# Notebook: fitting a two-helix minibinder to a cyanobacterial GAF domain protein

The surface covered here is mostly helical. One long target helix offers isoleucines, leucines and alanines interspersed with glutamines, lysines and acidic residues; a second helical stretch, near the chain's end, adds alanine, asparagine, serine and histidine, followed by a loop tyrosine. The target is a GAF domain-containing protein from Cyanophyceae, and the binder is a 66-residue minibinder. Structures and verdicts alike are computed, not measured: modelling alone decides whether a mutation is said to strengthen, weaken or maintain binding.

Target sequence: MNPKMIDEQEQPSQERLSASPFQGNRDERMLLIAAQSAIQLQTTLLKNSISYAQSVSGSLILKTTLKNSLENVIKLTNADEGSIFLIDENWVVMESILARGPMARDLKDSVISKVLDDGLAGWALRHRQIGIIHDAIADDRWVQLPDQPYKARSALAVPLMYGIDAIGIITLTHSQPNHFDEAIAMTMQYSMESITAIILNAQIHAEYRPLGVT

Starting binder sequence: MSEIEKILYELIERLKDVIEDLEEYYERFKNSKIGKRYKKFIKFQLKKLRRQLRFLRRLLRKVRRR

Here is the predicted structure of the unmutated complex.
Amino acid sequence: MNPKMIDEQEQPSQERLSASPFQGNRDERMLLIAAQSAIQLQTTLLKNSISYAQSVSGSLILKTTLKNSLENVIKLTNADEGSIFLIDENWVVMESILARGPMARDLKDSVISKVLDDGLAGWALRHRQIGIIHDAIADDRWVQLPDQPYKARSALAVPLMYGIDAIGIITLTHSQPNHFDEAIAMTMQYSMESITAIILNAQIHAEYRPLGVT
Amino acid sequence: MSEIEKILYELIERLKDVIEDLEEYYERFKNSKIGKRYKKFIKFQLKKLRRQLRFLRRLLRKVRRR
């Protein structure tokens, strides 16, 4: 005879965790703090993009915006290294920025193609969703490069989506496994549209480089 | 002031600053070729930011009455 026994830990907690993001004090506080992180990132990037729009150099505006966006995302997620690739409609890379890696500025087009064809970044673009690798050793979507002085153990790929179109991809890596959790992914999910819009704005501004603006 | 109240106050002030800066940016460029291209983008960002601001103000009032 089983007294209605449902282990308190197992049944009530499981149903609450799957039902609503705002059911407990801890869940509510964590969601608010994640929203704080996303809003702070969004507003920092937006203020910086306004400041950059007054520059007289079109190509510098785009590259500065990309670098600033990437550095703030790395800082927010506590990643070790990161990259942004901007792509056209055929997935040809139009711009690339790499940050904080020892070999960040030496990546070749062949490495970029391999990552887009076979790696986590390509996976995220095809599926139009954030990709998480908890351990690169155990995940087929991670392209391991020979002779790298840095070995990533975890990764996060954030597609830059505006409407239905992807304009690029942010890839973040860390030397520890399991660095990128769902809280980090949720922060990036909330931020993705704003980051994409800011980068699009800089790209358009760079194309028309300060027409009558001093 | 509680930790949640401090977070909400900071976010509200940050959003107000960004909205003001974006409005000034739009007014400066709205008649240029660049401003015409960006018009929908800037208006969408302002609408989004104002919606976020209204939501945070409601939350702050709720937290303060508790």

In the starting model, binder helix 1 runs along the first target helix. Its Glu3 forms a salt bridge with target Arg29, while Ile7, Leu11, Leu15 and Val18 cover ground from Gln36 to Lys47. Binder helix 2 places Arg37, Tyr38 and Phe41 against the second stretch, from Ala197 to Tyr208. This design is the first running best.

## 1. Leu15 and Val18

This variant puts glutamine in place of Leu15 and serine in place of Val18, both on helix 1. Together they are expected to reduce affinity. Leu15 had rested on target Ile39, and Val18 on Thr43 and Lys47; the new side chains have no reliable modelled placement. Swapping nonpolar groups for polar ones probably costs hydrophobic contact. The running best stays.

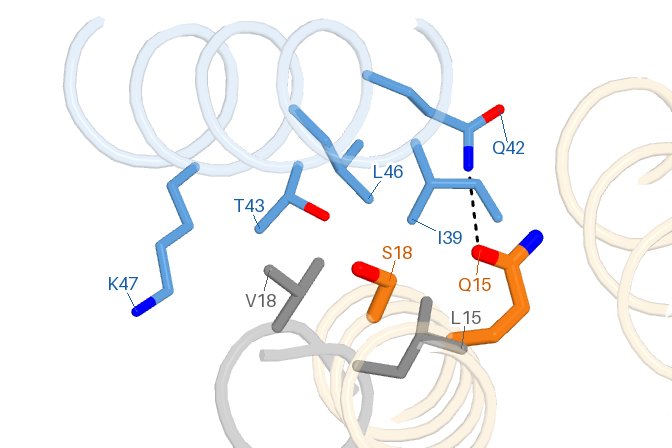
Leu15Gln and Val18Ser near target Ile39, Thr43 and Lys47, with old side chains gray, new ones orange and target residues blue. Each close-up shows one of several predicted models, with close polar atoms joined by dashes; the text goes by what most predictions agree on, which may be fewer bonds.

## 2. Leu11, Arg37, Gln45 and Lys48

Isoleucine replaces Leu11, isoleucine replaces Arg37, glutamate replaces Gln45 and proline replaces Lys48. The set is expected to reduce affinity, so none is kept. Leu11 had touched target Gln36 and Ile39, Arg37 had covered Ile204 and Tyr208, and Lys48 had hydrogen-bonded to Ser194; Gln45 made only slight contact. Proline tends to disrupt a helix, a likely problem at position 48, but the four effects cannot be separated.

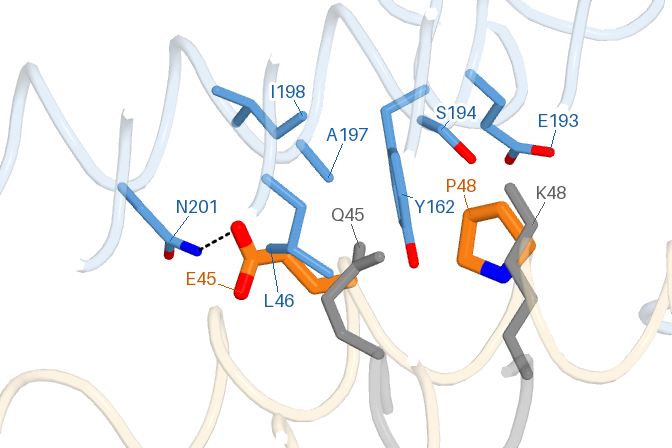
Gln45Glu and Lys48Pro beside target Leu46, Glu193, Ser194 and Ala197.

## 3. Asp21 and Arg37

Here glycine takes the place of Asp21 and tyrosine that of Arg37. Affinity is expected to stay about level, and the running best is retained. Asp21 had only grazed target Lys47, and Gly21 has no steady contact. Tyr37 keeps Tyr208 and adds His205 and Pro210, but gives up Ile204. The binder shifts, and Arg14 and Leu49 lose contacts with Thr43 and Leu46. Gains and losses may roughly cancel.

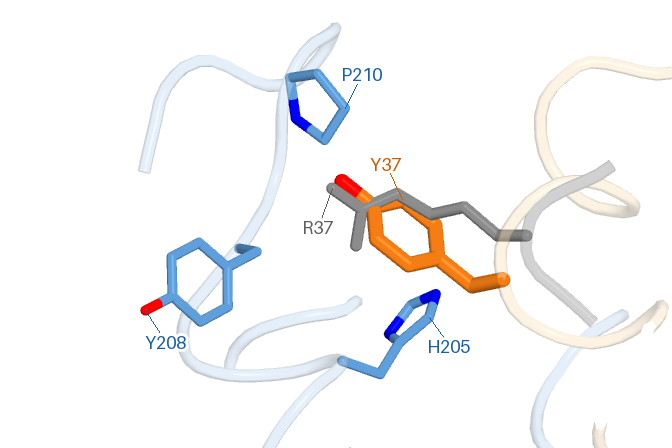
Arg37Tyr near target His205, Tyr208 and Pro210, with the old binder laid onto the new pose.

## 4. Arg14

A single mutation puts isoleucine in place of Arg14 on helix 1. It is expected to make little difference to affinity, and it is not adopted. Arginine had packed against target Gln40 and Thr43 and hydrogen-bonded to Thr43 and Thr44; isoleucine keeps only Gln40. The pose moves, with contacts to Lys47 and Leu46 lost elsewhere. The contacts alone do not explain why so much loss costs so little.

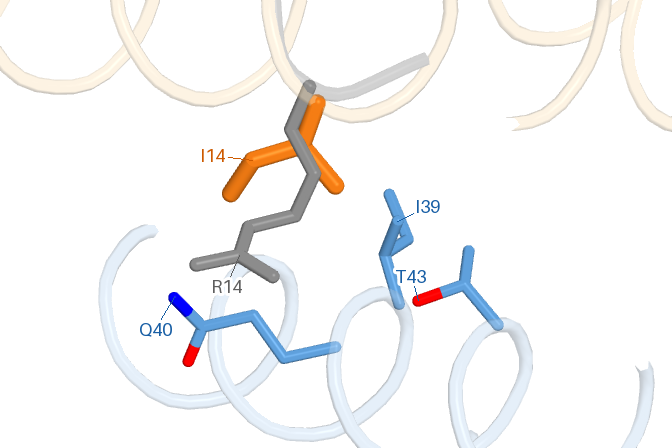
Arg14Ile near target Ile39, Gln40 and Thr43, with the old binder laid onto the new pose.

## 5. Glu3, Glu10, Val18 and Lys48

The mutations are aspartate for Glu3, serine for Glu10, methionine for Val18 and tyrosine for Lys48. As a group they are expected to reduce affinity, and the running best is unchanged. At stake were Glu3's salt bridge with target Arg29, Val18's packing on Thr43 and Lys47, and Lys48's hydrogen bond to Ser194. Aspartate keeps the charge but is shorter, which may weaken its reach to Arg29. No single culprit can be named.

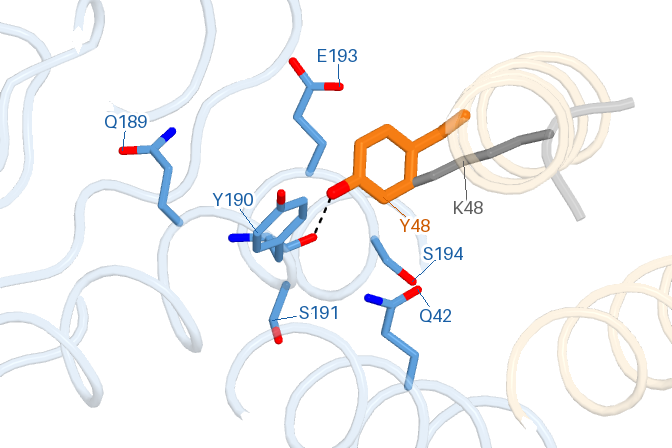
Lys48Tyr near target Gln42, Glu193 and Ser194.

## 6. Tyr25 and Phe41

Phenylalanine replaces Tyr25, and tyrosine replaces Phe41. The pair is expected to reduce affinity, leaving the running best in place. Tyr25 had lain against target Ile50, and Phe41 against Ala197 and Asn201. Neither new side chain is placed with confidence. The hydroxyl added at position 41 may suit the nonpolar contact with Ala197 poorly, though either change could be responsible.

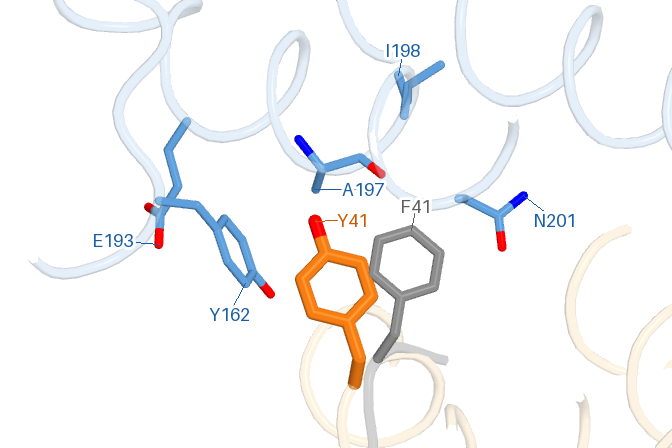
Phe41Tyr near target Ala197, Ile198 and Asn201, with the variant laid onto the earlier design's pose.

## 7. Leu56

Tyrosine stands in place of Leu56 on helix 2, the only mutation. It is expected to enhance affinity greatly, and this variant becomes the running best. Leu56 had only brushed target Ile39; Tyr56 packs on Leu32. Ile4 also gains Arg29, while Ile7 and Leu8 gain Leu32. Contacts to Lys47 and Leu46 are lost. The larger aromatic ring probably offers more surface to Leu32.

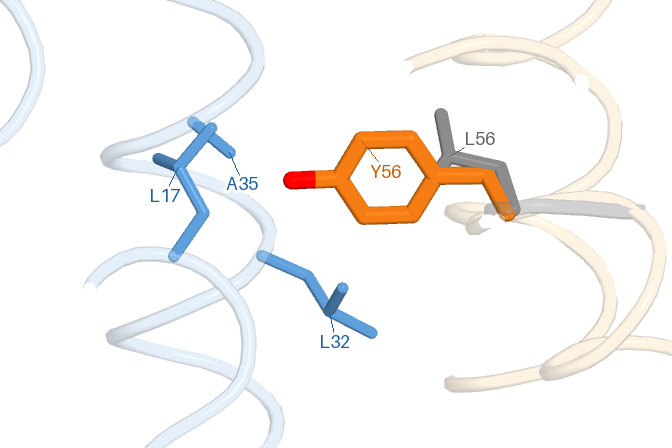
Leu56Tyr near target Leu32 and Ala35, with the old binder laid onto the new pose.

## 8. Leu8

Tyr56 is now in the background, and asparagine replaces Leu8 on helix 1. This lone mutation is expected to reduce affinity, so Leu8 remains. Both side chains touch target Leu32, but Ile4 loses its own contact there. Polar asparagine is likely a poorer partner for a leucine than leucine itself.

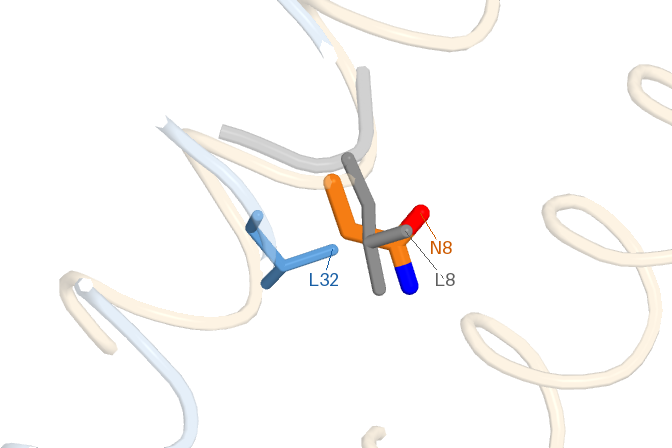
Leu8Asn beside target Leu32.

## 9. Leu11, Leu22, Tyr38 and Arg51

This variant carries phenylalanine for Leu11, proline for Leu22, lysine for Tyr38 and tyrosine for Arg51. It is expected to reduce affinity severely and is dropped. Tyr38 had packed on target Ala53, Asn201 and His205; Leu11 on Ala35, Gln36 and Ile39; and Arg51 had paired with the target's Glu10. Proline within helix 1 may disturb the fold, but the cause cannot be isolated.

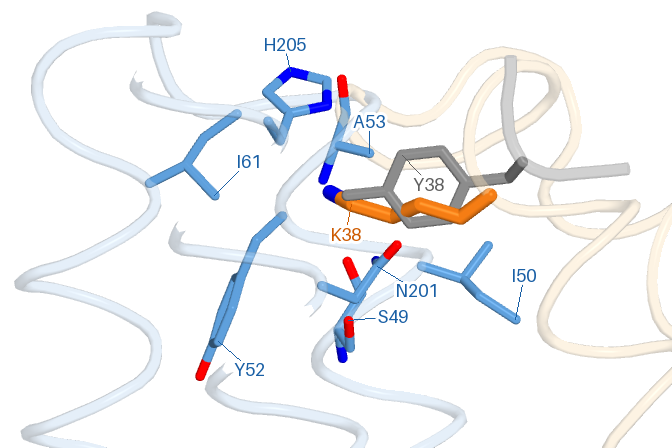
Tyr38Lys near target Ala53, Asn201 and His205, with the variant laid onto the earlier design's pose.

## 10. Val18 and Tyr38

Leucine replaces Val18 while phenylalanine replaces Tyr38. Together they are expected to enhance affinity, and both enter the running best. Leu18 still packs on target Thr43. Phe38 keeps Ala53 and His205 but loses Asn201. Leucine's extra bulk may help at position 18, although the contacts listed do not show a clear gain.

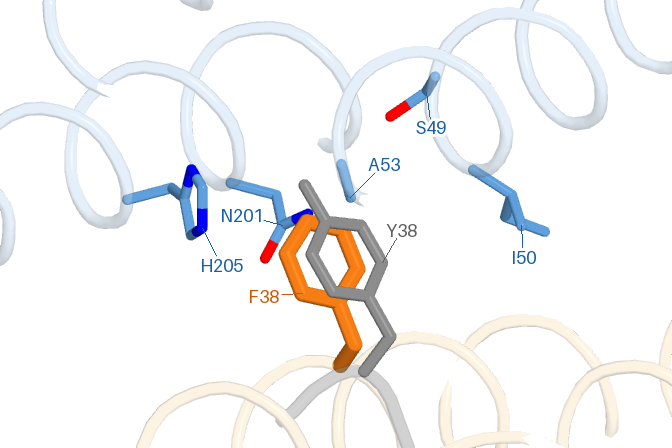
Tyr38Phe near target Ala53, Asn201 and His205.

## 11. Ile34 and Val63

Tyrosine is placed at both positions, replacing Ile34 and Val63 on helix 2. The pair is expected to reduce affinity strongly, and neither is kept. Tyr63 gains packing and a hydrogen bond at target Glu28, which Val63 barely reached. Tyr34, however, leaves His205 and Tyr208 for Pro210. The pose shifts, and Arg14, Phe29 and Lys33 lose contacts with Gln40, Ile50 and Tyr208. The bulk of Tyr34 may force that movement.

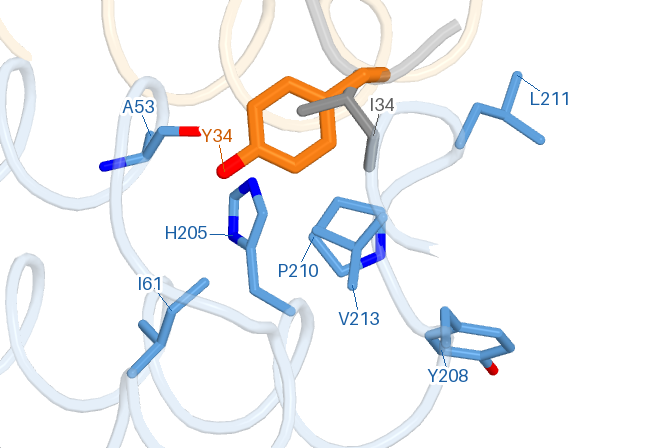
Ile34Tyr near target His205, Tyr208 and Pro210.

## 12. Arg37, Phe41, Tyr56 and Arg66

Histidine replaces Arg37, glutamine replaces Phe41, histidine replaces Tyr56 and tryptophan replaces Arg66. The combination is expected to reduce affinity drastically; the running best holds. Phe41 had packed on target Leu46, Ala197, Ile198 and Asn201, Tyr56 on Leu32, and Arg37 on Ile204 and Tyr208. Arg66 had a salt bridge with Glu28, which uncharged tryptophan cannot form. The individual costs remain unknown.

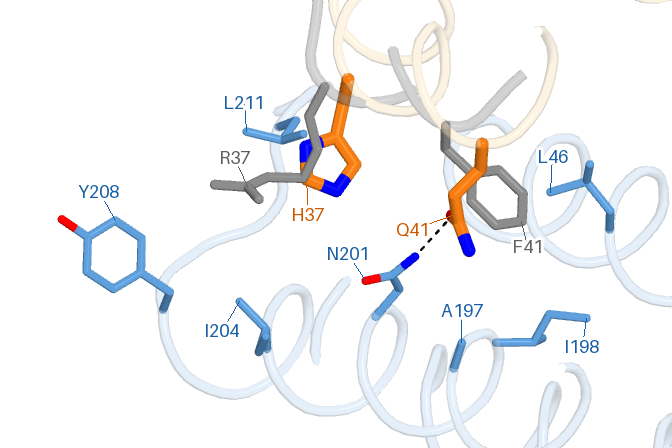
Phe41Gln and Arg37His near target Leu46, Ala197, Asn201, Ile204 and Tyr208.

## 13. Asp21 and Arg66

Glutamate takes over from Asp21, and alanine from Arg66. Affinity is expected to fall, and both mutations are discarded. Glu21 preserves the packing and salt bridge with target Lys47, whereas Ala66 has no steady contact. Ile4, Phe29 and Lys33 also lose contacts with Glu28, Ile50 and Tyr208. Losing Arg66's charge opposite Glu28 is a plausible reason, though the pair was not split.

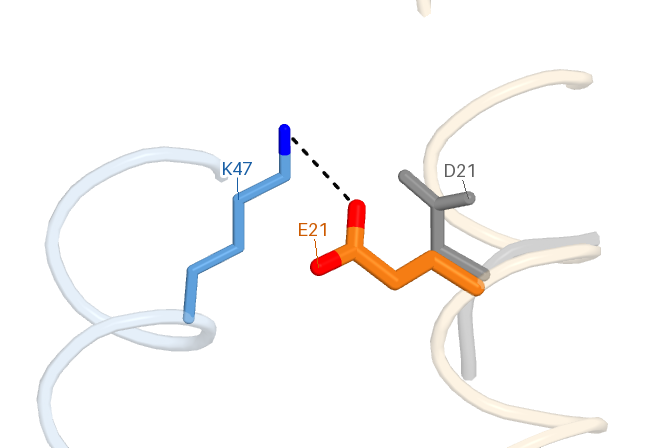
Asp21Glu beside target Lys47.

## 14. Leu11, Phe38, Leu49 and Val63

Isoleucine replaces Leu11, tyrosine returns in place of Phe38, asparagine replaces Leu49 and tyrosine replaces Val63. The set is expected to enhance affinity, and all four join the running best. Ile11 keeps only target Gln36, but Tyr38 regains Asn201 and hydrogen-bonds to His205. Asn49 hydrogen-bonds to Gln42, and Tyr63 to Glu28. Arg14 and Lys48 gain contacts with Ile39, Gln40 and Ser194. New polar pairings may outweigh the thinner packing at position 11.

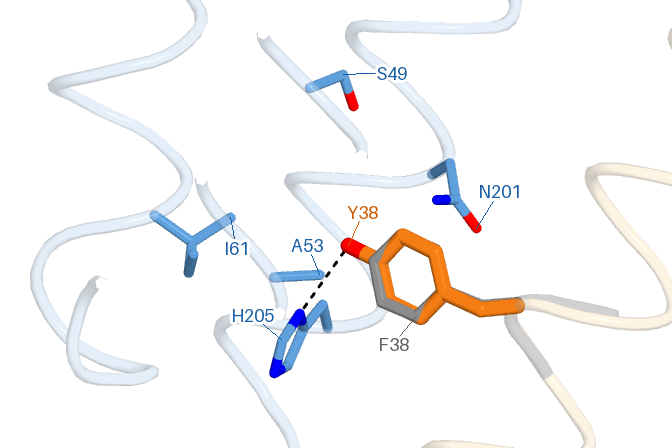
Phe38Tyr near target Ala53, Asn201 and His205.

## 15. Ile4, Ile34, Lys48 and Asn49

Alanine replaces Ile4, arginine replaces Ile34, tyrosine replaces Lys48 and isoleucine replaces Asn49. Together they are expected to reduce affinity, so the running best stands. Ala4 barely meets target Leu32, where Ile4 also covered Glu28 and Arg29; its small size may explain that loss. Arg34 trades His205 and Tyr208 for a hydrogen bond to the backbone of Gln54. Tyr48 moves to Glu193, and Ile49 loses the hydrogen bond to Gln42. Gains by Arg37, Gln52 and Tyr56 do not rescue the prediction.

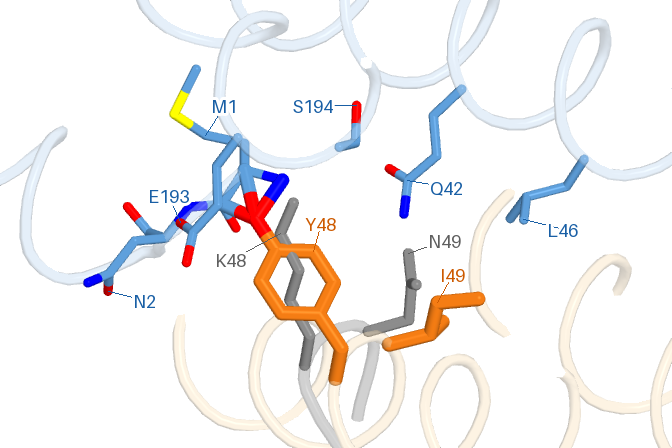
Lys48Tyr and Asn49Ile near target Gln42, Leu46, Glu193 and Ser194.

## The final design

The variant from entry 14 is the overall best, with a predicted affinity far above the start's. It differs from the start by Leu11Ile, Val18Leu, Leu49Asn, Leu56Tyr and Val63Tyr.

Final binder sequence: MSEIEKILYEIIERLKDLIEDLEEYYERFKNSKIGKRYKKFIKFQLKKNRRQLRFYRRLLRKYRRR

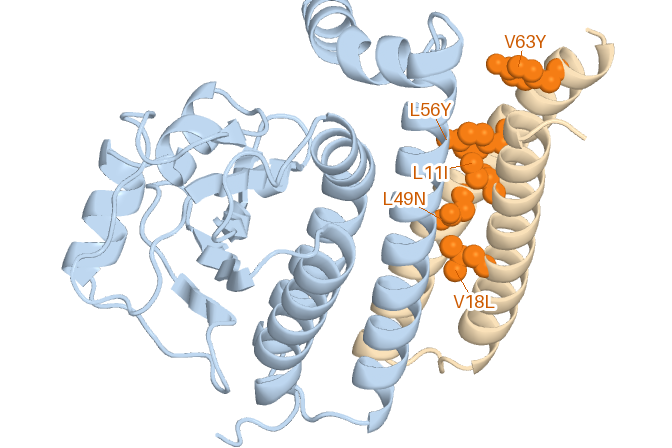
The whole final complex, with the target pale blue, the binder pale orange and side chains that differ from the start shown as orange spheres.

## What this target wants from a binder

The predictions favor a nonpolar patch around target Leu32: leucine at position 8 and tyrosine at 56 have the clearest support, each tested alone. Isoleucine at 4 fits the same patch, though its replacement was tested only in company.

Along the rest of helix 1, nonpolar residues at 11, 15 and 18 look suitable. Isoleucine at 11 appears in both a losing and a winning set, so its own effect is open. Arg14 seems tolerant of change.

On helix 2, an aromatic at 38 suits Ala53 and His205; both phenylalanine and tyrosine occur in improved variants. Phenylalanine at 41 and isoleucine at 34 are the safer choices, since every set replacing them fares worse. Polar partners also matter: lysine at 48 for Ser194, asparagine at 49 for Gln42 and, less certainly, tyrosine at 63 for Glu28, as it appears in one losing set and one winning set.

The predictions advise against polar residues at 8 and, more tentatively, at 15 and 18, and against proline within either helix. Most of these warnings come from combined mutations, so they are leads to test singly.